# Nanobody recognition of a VbhA antitoxin domain

The target is an antitoxin VbhA domain-containing protein from Pseudomonas.

Target sequence: MECKKDTAAMLEWRSRYLAEGILHEEDYDQALRSAEALEHSGVISASEWIEMVRLANTALLKLR

Starting nanobody, numbered sequentially along the chain: QVQLVESGGGLVQPGGSLRLSCAASGFTLRFRTMNWVRQPPGKGLEWVSGINHNRSIKTYADSVEGRFTIIRDNDKKMVYLQMTSLKTEDTAVYYCAREYVMFSPPGLHNIPVEGQGTQVTVSS

Computed backbone of the complex, before any changes:
Amino acid sequence: MECKKDTAAMLEWRSRYLAEGILHEEDYDQALRSAEALEHSGVISASEWIEMVRLANTALLKLR
Amino acid sequence: QVQLVESGGGLVQPGGSLRLSCAASGFTLRFRTMNWVRQPPGKGLEWVSGINHNRSIKTYADSVEGRFTIIRDNDKKMVYLQMTSLKTEDTAVYYCAREYVMFSPPGLHNIPVEGQGTQVTVSS
Repeated sequence: MECKKDTAAMLEWRSRYLAEGILHEEDYDQALRSAEALEHSGVISASEWIEMVRLANTALLKLR
Repeated sequence: QVQLVESGGGLVQPGGSLRLSCAASGFTLRFRTMNWVRQPPGKGLEWVSGINHNRSIKTYADSVEGRFTIIRDNDKKMVYLQMTSLKTEDTAVYYCAREYVMFSPPGLHNIPVEGQGTQVTVSS
């Protein structure tokens, strides 16, 4: 189902990049490029893209 | 490794024009809000202008508004500052600076300087 597929993509992305709630700067660009590709291909929505960027920002800023 | 290389500075008379360039590498430019900051002789850093990731928001310090234009070219990984009607008080080392996260508004305080800068001297 399309809804479950979109949810799986977000969960996989969170698991890959945000597993410990921390994101180093060198991985931040990769996380964003991965999320951007999902939005570009239609797997996630523009709203989901924005939320994923905000999650990555929070994880990156925890080290500061 | 992150690199921001500023160029295009020089000596110019009051009322003159200059275009500064910033070559970005080591990070994904389209994911960052970008700023110009400057350091006048003997003073701290002063924010000049900022532009968000998709160019929809461009902001300027009051002292330069109407005279300076910030420009970005994400494909060429370049940021520019077009300066016109230059004044002696515009004399400074100019630095290009990136915001730390995507969607930061332009002009945040405590923006780290990562390049060597380019000197602009406005003098008769």

All structures here are predictions, and the changes in binding are computed from them rather than measured.

## CDR3 and CDR1 against the target's charged residues

Step 1 makes the mutation Y100P in the binder's CDR3 loop, where the tyrosine lies against target R64 and hydrogen-bonds to it. Computed binding goes down sharply, and the starting sequence remains the working design. The variant has no reliably predicted placement on the target. Proline removes the ring and hydroxyl and restricts the backbone, changes that this version of the loop apparently cannot absorb.

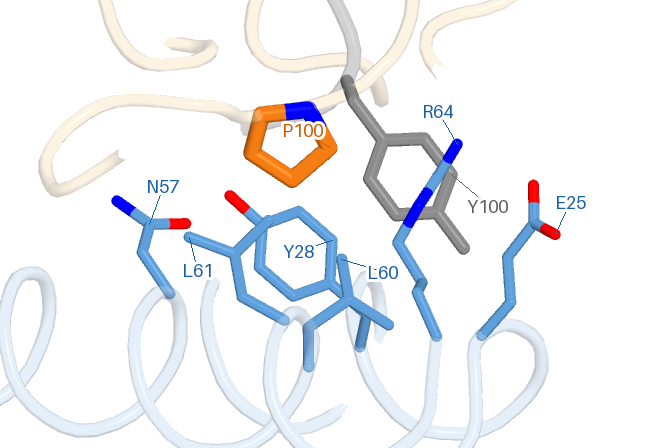
Y100P, with the old side chain in gray, the new one in orange, and target E25, Y28, N57, L60, L61 and R64 in blue. Only one of the repeated predictions is pictured each time, with dashes for its possible hydrogen bonds; the discussion ignores those that don't recur across predictions.

Step 2 introduces T28Y in CDR1. The threonine hydrogen-bonds to target D29 and R33, and also meets D29 through packing and a backbone hydrogen bond. The variant is predicted to bind more tightly and becomes the working design. Tyrosine keeps the backbone bond and a hydrogen bond to R33, and rests against both target residues. The added contact with the long arginine side chain is a plausible source of the gain.

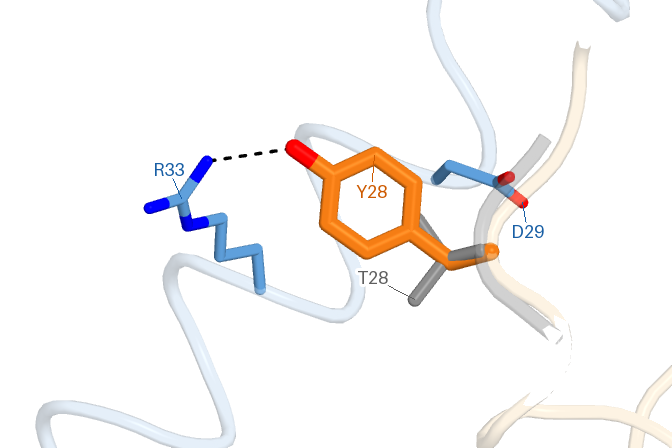
T28Y in the binder, beside target D29 and R33.

Step 3 combines R32H/F103I. Binder R32, in CDR1, forms a salt bridge with target D29 and leans on target Y28, while F103, in CDR3, covers target I50 and V53. The modelled interaction gets much weaker, and no dependable complex emerges. Either the lost charge pair or the smaller hydrophobic side chain could be responsible.

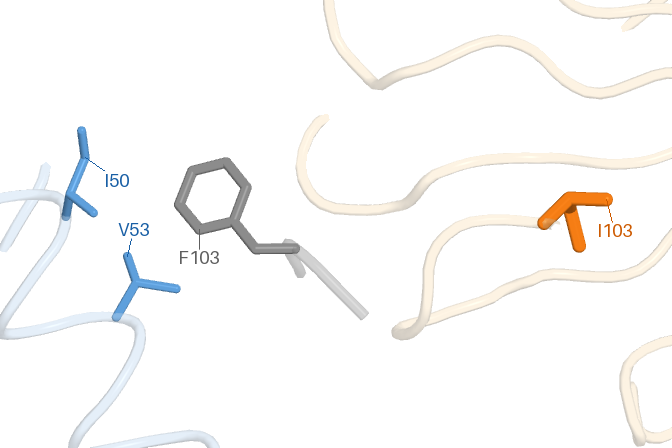
F103I near target I50 and V53, with the variant laid onto the earlier design's pose.

Step 4, R32Y/R98S, replaces two binder arginines: R32, paired with target D29, and R98, paired with target E25 at the base of CDR3. Together the mutations are predicted to impair binding severely, leaving the binder's position uncertain. Neutral side chains probably serve this acidic stretch of helix poorly, although the two effects cannot be separated.

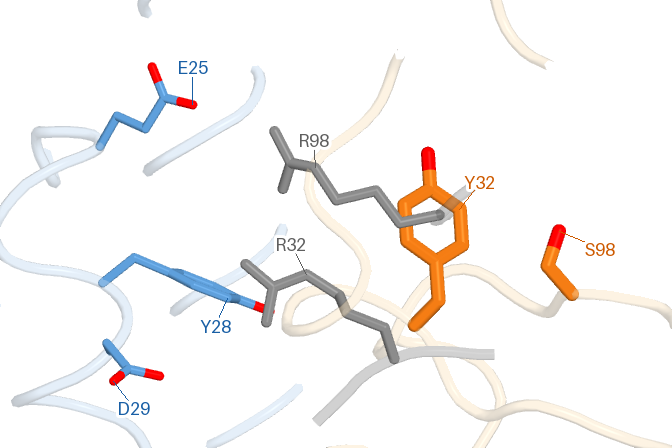
R32Y/R98S with target E25, Y28 and D29.

Step 5 tests V101M, at a CDR3 valine that sits against target Y28, N57 and L61 in the working design. Computed binding goes down, so valine stays. Methionine keeps N57 and L61 and reaches L60, but loses contact with the target tyrosine. The longer, more flexible chain may fit this spot less snugly.

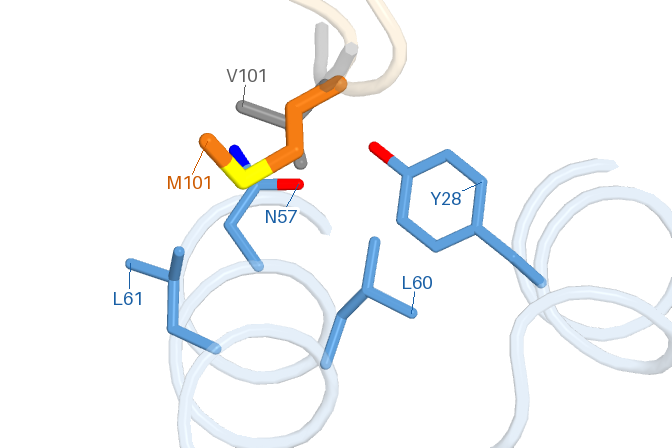
V101M among target Y28, N57, L60 and L61.

## Around target D29 and R33

Step 6 brings Y28M/R32Q into CDR1. Binder Y28 makes packing contacts and hydrogen bonds with target D29 and R33, and binder R32 supplies the salt bridge to D29. This variant is predicted to bind far more weakly, and its contacts cannot be assigned with confidence. Glutamine cannot replace arginine's charge, though losing the aromatic ring may also contribute.

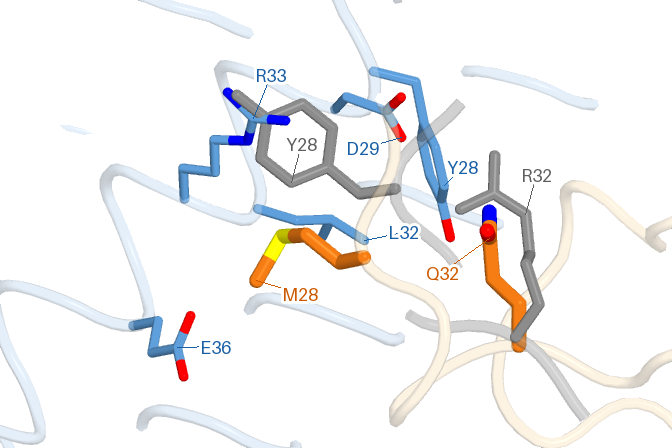
Binder mutations Y28M/R32Q with target Y28, D29, L32, R33 and E36.

Step 7 takes R32H alone, changing only the arginine that contacts target Y28 and D29. The modelled interaction becomes much weaker, with no well-defined bound arrangement. Histidine is shorter and mostly uncharged at neutral pH, so it probably cannot sustain the salt bridge. This mutation is enough to account for a loss like that in step 3, which leaves the effect of F103I unknown.

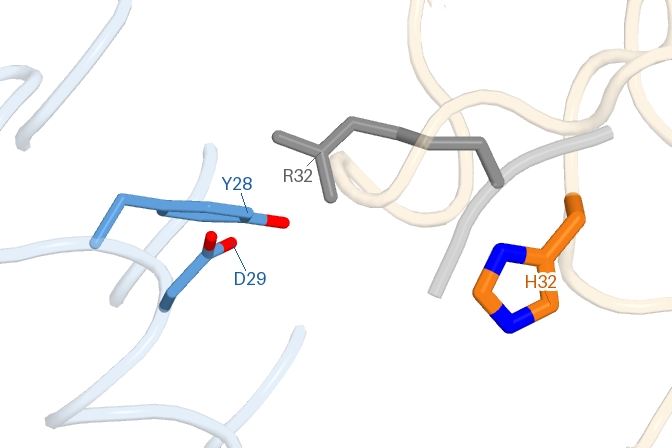
R32H next to target Y28 and D29.

In step 8, Y28F/R32P removes the hydroxyl from the binder tyrosine beside target D29 and R33, and replaces the arginine paired with D29. Computed binding falls steeply, and the model cannot settle on a complex. As with every other replacement of R32, the positive charge disappears, and proline may distort CDR1 as well.

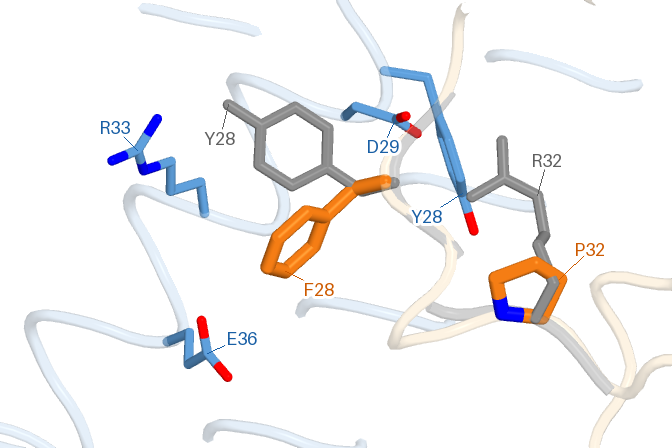
Y28F/R32P laid onto the earlier design's pose, with target Y28, D29, R33 and E36.

Step 9, Y28T/M102L, returns the tyrosine facing target D29 and R33 to threonine and alters CDR3. There, binder M102 nestles against target L32, W49 and V53 and makes backbone hydrogen bonds to target Y28 and N57. The pair is predicted to impair binding greatly, and gives no trustworthy structure. Undoing step 2 probably explains part of the loss, and branched leucine may also fit poorly where methionine lay.

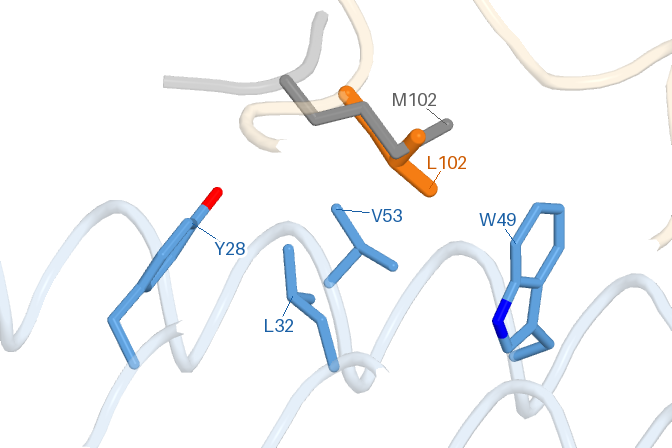
M102L with target Y28, L32, W49 and V53.

Step 10 applies Y28F by itself, at the binder tyrosine that lies along target D29 and R33 and hydrogen-bonds to the arginine. Computed binding is essentially unchanged, and the working design keeps tyrosine. Phenylalanine preserves the packing and the backbone bond to D29 but drops the bond to R33. The hydroxyl therefore seems dispensable, which points to R32P as the main liability in step 8.

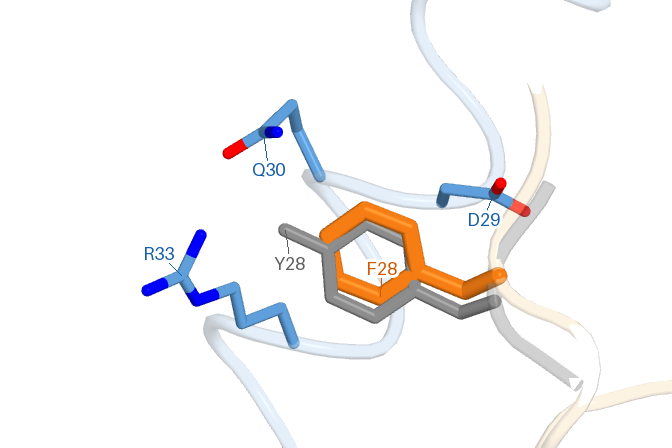
Binder Y28F beside target D29, Q30 and R33.

## CDR3 on the hydrophobic face

Step 11 makes R98Y/M102E, replacing the binder's salt-bridge partner for target E25 and the methionine that lies on target L32, W49 and V53. The variant is predicted to bind much more weakly and cannot be placed reliably. A carboxylate would be costly to bury on this nonpolar surface, and tyrosine offers E25 no countercharge, so both mutations are suspect.

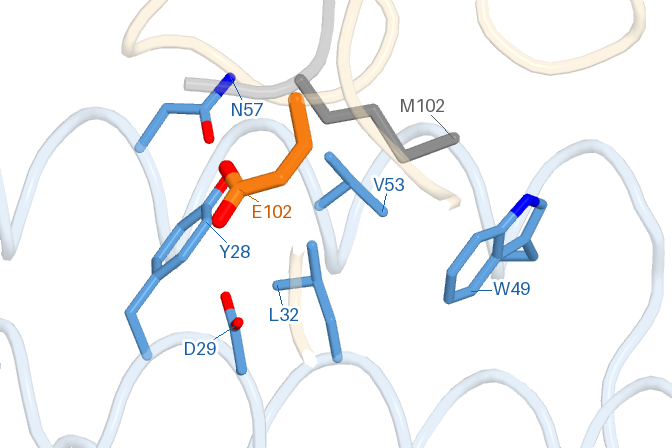
M102E laid onto the earlier design's pose, among target Y28, D29, L32, W49, V53 and N57.

Step 12 changes two neighbours with Y100P/V101F. In the working design, binder Y100 touches target E25, L60, L61 and R64, and V101 touches target Y28, N57 and L61. There is a large drop in computed binding, with no clear bound geometry. The proline may be acting as it does in step 1, so any cost of the bulky phenylalanine remains uncertain.

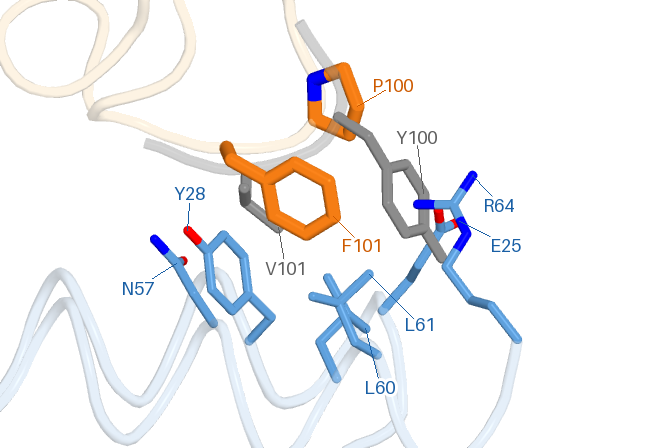
Y100P/V101F with target E25, Y28, N57, L60, L61 and R64.

Step 13 is Y28F/V101I, which trims the binder tyrosine at target D29 and R33 and adds one carbon to the valine at target Y28, N57 and L61. The modelled interaction gets far weaker, and the new contacts are unresolved. Because Y28F alone makes little difference, isoleucine is the likelier cause, alone or in combination. Position 101 seems sensitive even to a small increase in size.

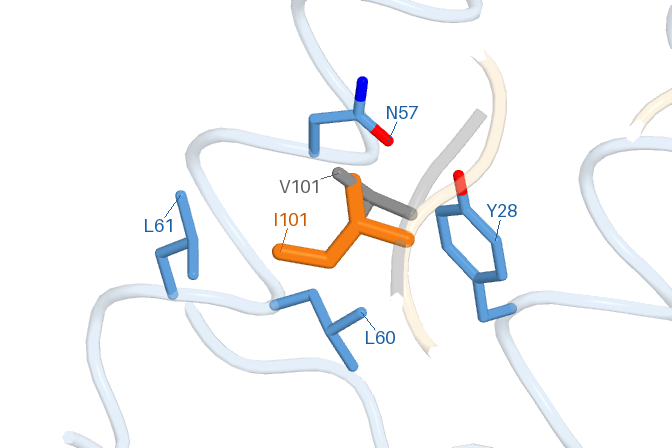
V101I among target Y28, N57, L60 and L61.

Step 14 introduces F31Y/M102F. Binder F31, in CDR1, lies across target L32, R33 and E36, and M102 contacts target L32, W49 and V53. The combination is predicted to impair binding and is set aside. Binder Y31 hydrogen-bonds to target E36 and touches W49 but leaves L32 and R33, while binder Y28 also gains contacts with E36. F102 meets target Y28, L32 and W49, but loses V53 and the backbone bond to N57. The new contacts apparently fail to repay the lost ones, though neither mutation can be blamed individually.

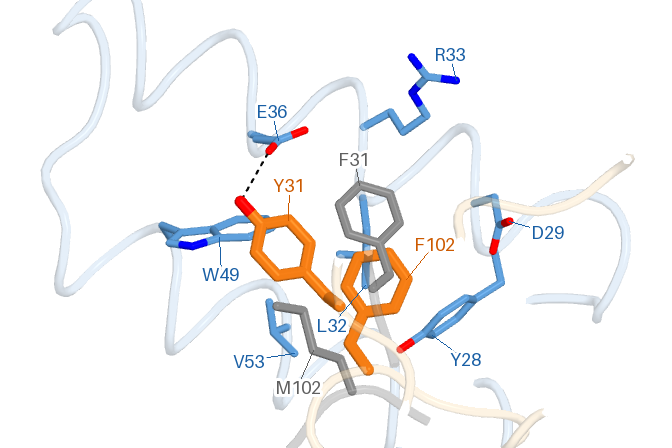
F31Y/M102F with target Y28, D29, L32, R33, E36, W49 and V53.

## The periphery and the patch from target N57 to R64

Step 15 pairs mutations in CDR2 and the far end of CDR3, R55G/P112D. Neither original binder residue makes a persistent contact with the target. Computed binding goes up markedly, and both mutations enter the working design. G55 still has no stable contact, D112 lies near the like-charged target E25, and binder M102 loses its backbone bond to target N57. These contacts do not explain the gain. A change in loop conformation or overall charge is possible, but cannot be credited to either mutation alone.

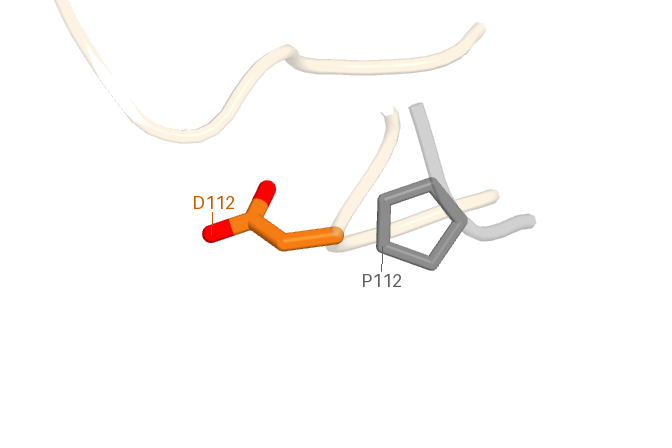
P112D, with the old binder laid onto the new pose and no target residue close enough to be drawn.

Step 16, V101A, shortens the binder valine that contacts target Y28, N57 and L61. The variant is predicted to bind more weakly, and valine is retained. Alanine only grazes target Y28 and N57 and no longer reaches L61, suggesting that a lone methyl group leaves the site underfilled.

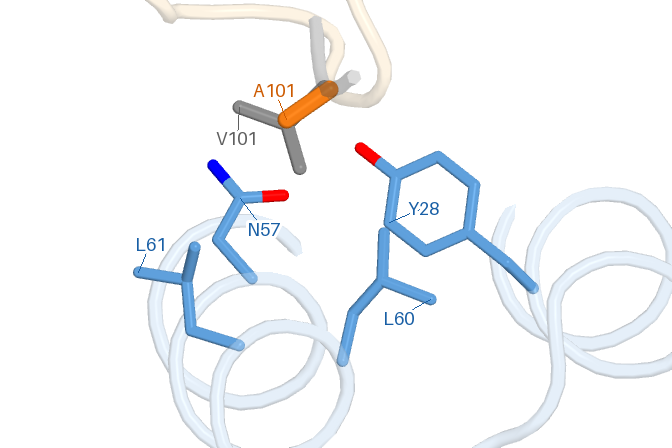
V101A with target Y28, N57, L60 and L61.

Step 17 makes Y28T/Y100P. Binder Y28 lies against target D29 and R33, and Y100 now rests on target L61 and R64. The modelled interaction gets stronger, and this variant becomes the working design. T28 hydrogen-bonds to D29 and R33 and keeps the backbone bond, while P100 only brushes target Y28, L60, L61 and R64. Elsewhere, binder R32 gains a salt bridge to target E25 and V101 reaches target L60, although binder R98 comes near the like-charged target R64.

Earlier comparisons favor tyrosine at both positions, so context evidently matters. With R55G/P112D present, proline may help CDR3 seat its neighbours better, but this step does not isolate its contribution.

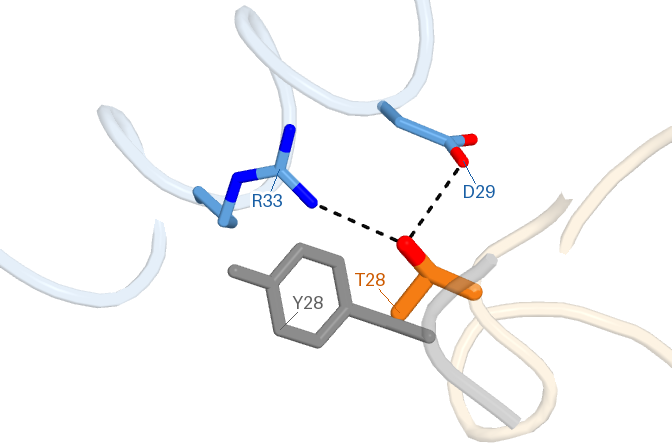
Binder Y28T beside target D29 and R33.

Step 18 tests V101N/D112Q. Binder V101 now contacts target Y28, N57, L60 and L61, and D112, still near target E25, forms a salt bridge with target R64. Computed binding goes down substantially, and neither mutation is kept. N101 hydrogen-bonds to N57 and packs against it alone, Q112 has no lasting contact, and binder M102 loses its backbone bond to N57, which was present again after step 17. Binder R98 is no longer close to target R64, but the lost packing and charge pairing probably outweigh that relief.

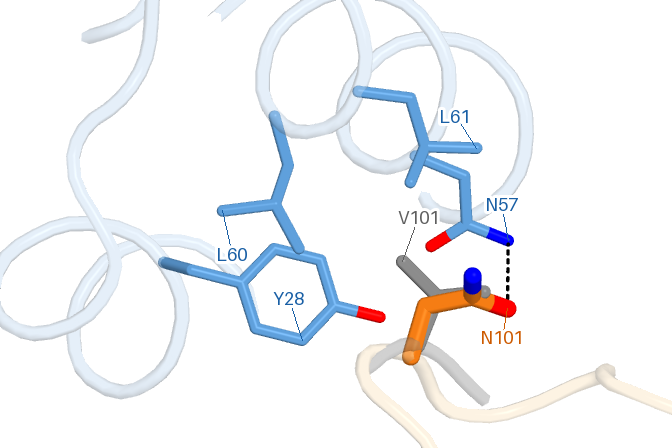
V101N among target Y28, N57, L60 and L61.

## The interface as a whole

The best design is that of step 17. It differs from the start by R55G/Y100P/P112D, has a confidently modelled interface, and is predicted to bind far more tightly.

Final sequence: QVQLVESGGGLVQPGGSLRLSCAASGFTLRFRTMNWVRQPPGKGLEWVSGINHNGSIKTYADSVEGRFTIIRDNDKKMVYLQMTSLKTEDTAVYYCAREPVMFSPPGLHNIDVEGQGTQVTVSS

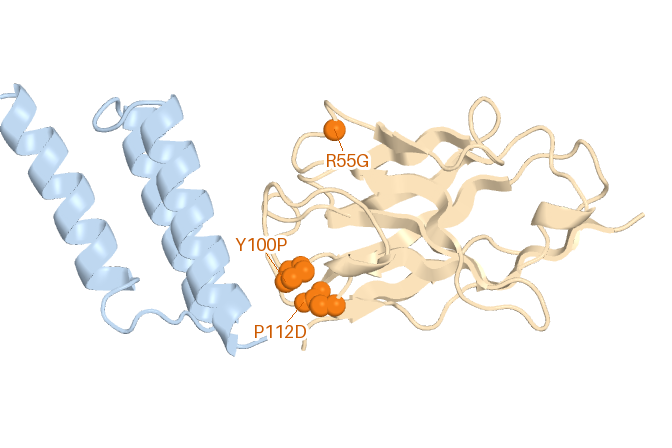
The whole final complex, with the target in pale blue, the binder in pale orange, and side chains that differ from the start as orange spheres.

The predictions favor a binder that matches the charged helix from target E25 to E36 with arginines. Binder R30 pairs with E36, R98 with E25, and R32 with both E25 and D29. The evidence is strongest for R32, since R98 changes only alongside other residues and R30 is never varied. Binder F31 adds packing on the same helix. Binder position 28 is more permissive, accepting threonine or an aromatic ring depending on context, with the backbone bond to D29 common to both.

On the hydrophobic face, the predictions favor compact valine at binder position 101, flexible methionine at 102 against target L32, W49 and V53, and, with less direct support, phenylalanine at 103 against target W49, I50 and V53. They also favor G55 and D112 together, and accept P100 only in a design that carries that pair. The changes to avoid are removing the charge at binder position 32, making 101 larger or smaller, and, judging from paired mutations, placing polar or charged side chains at 101 or 102.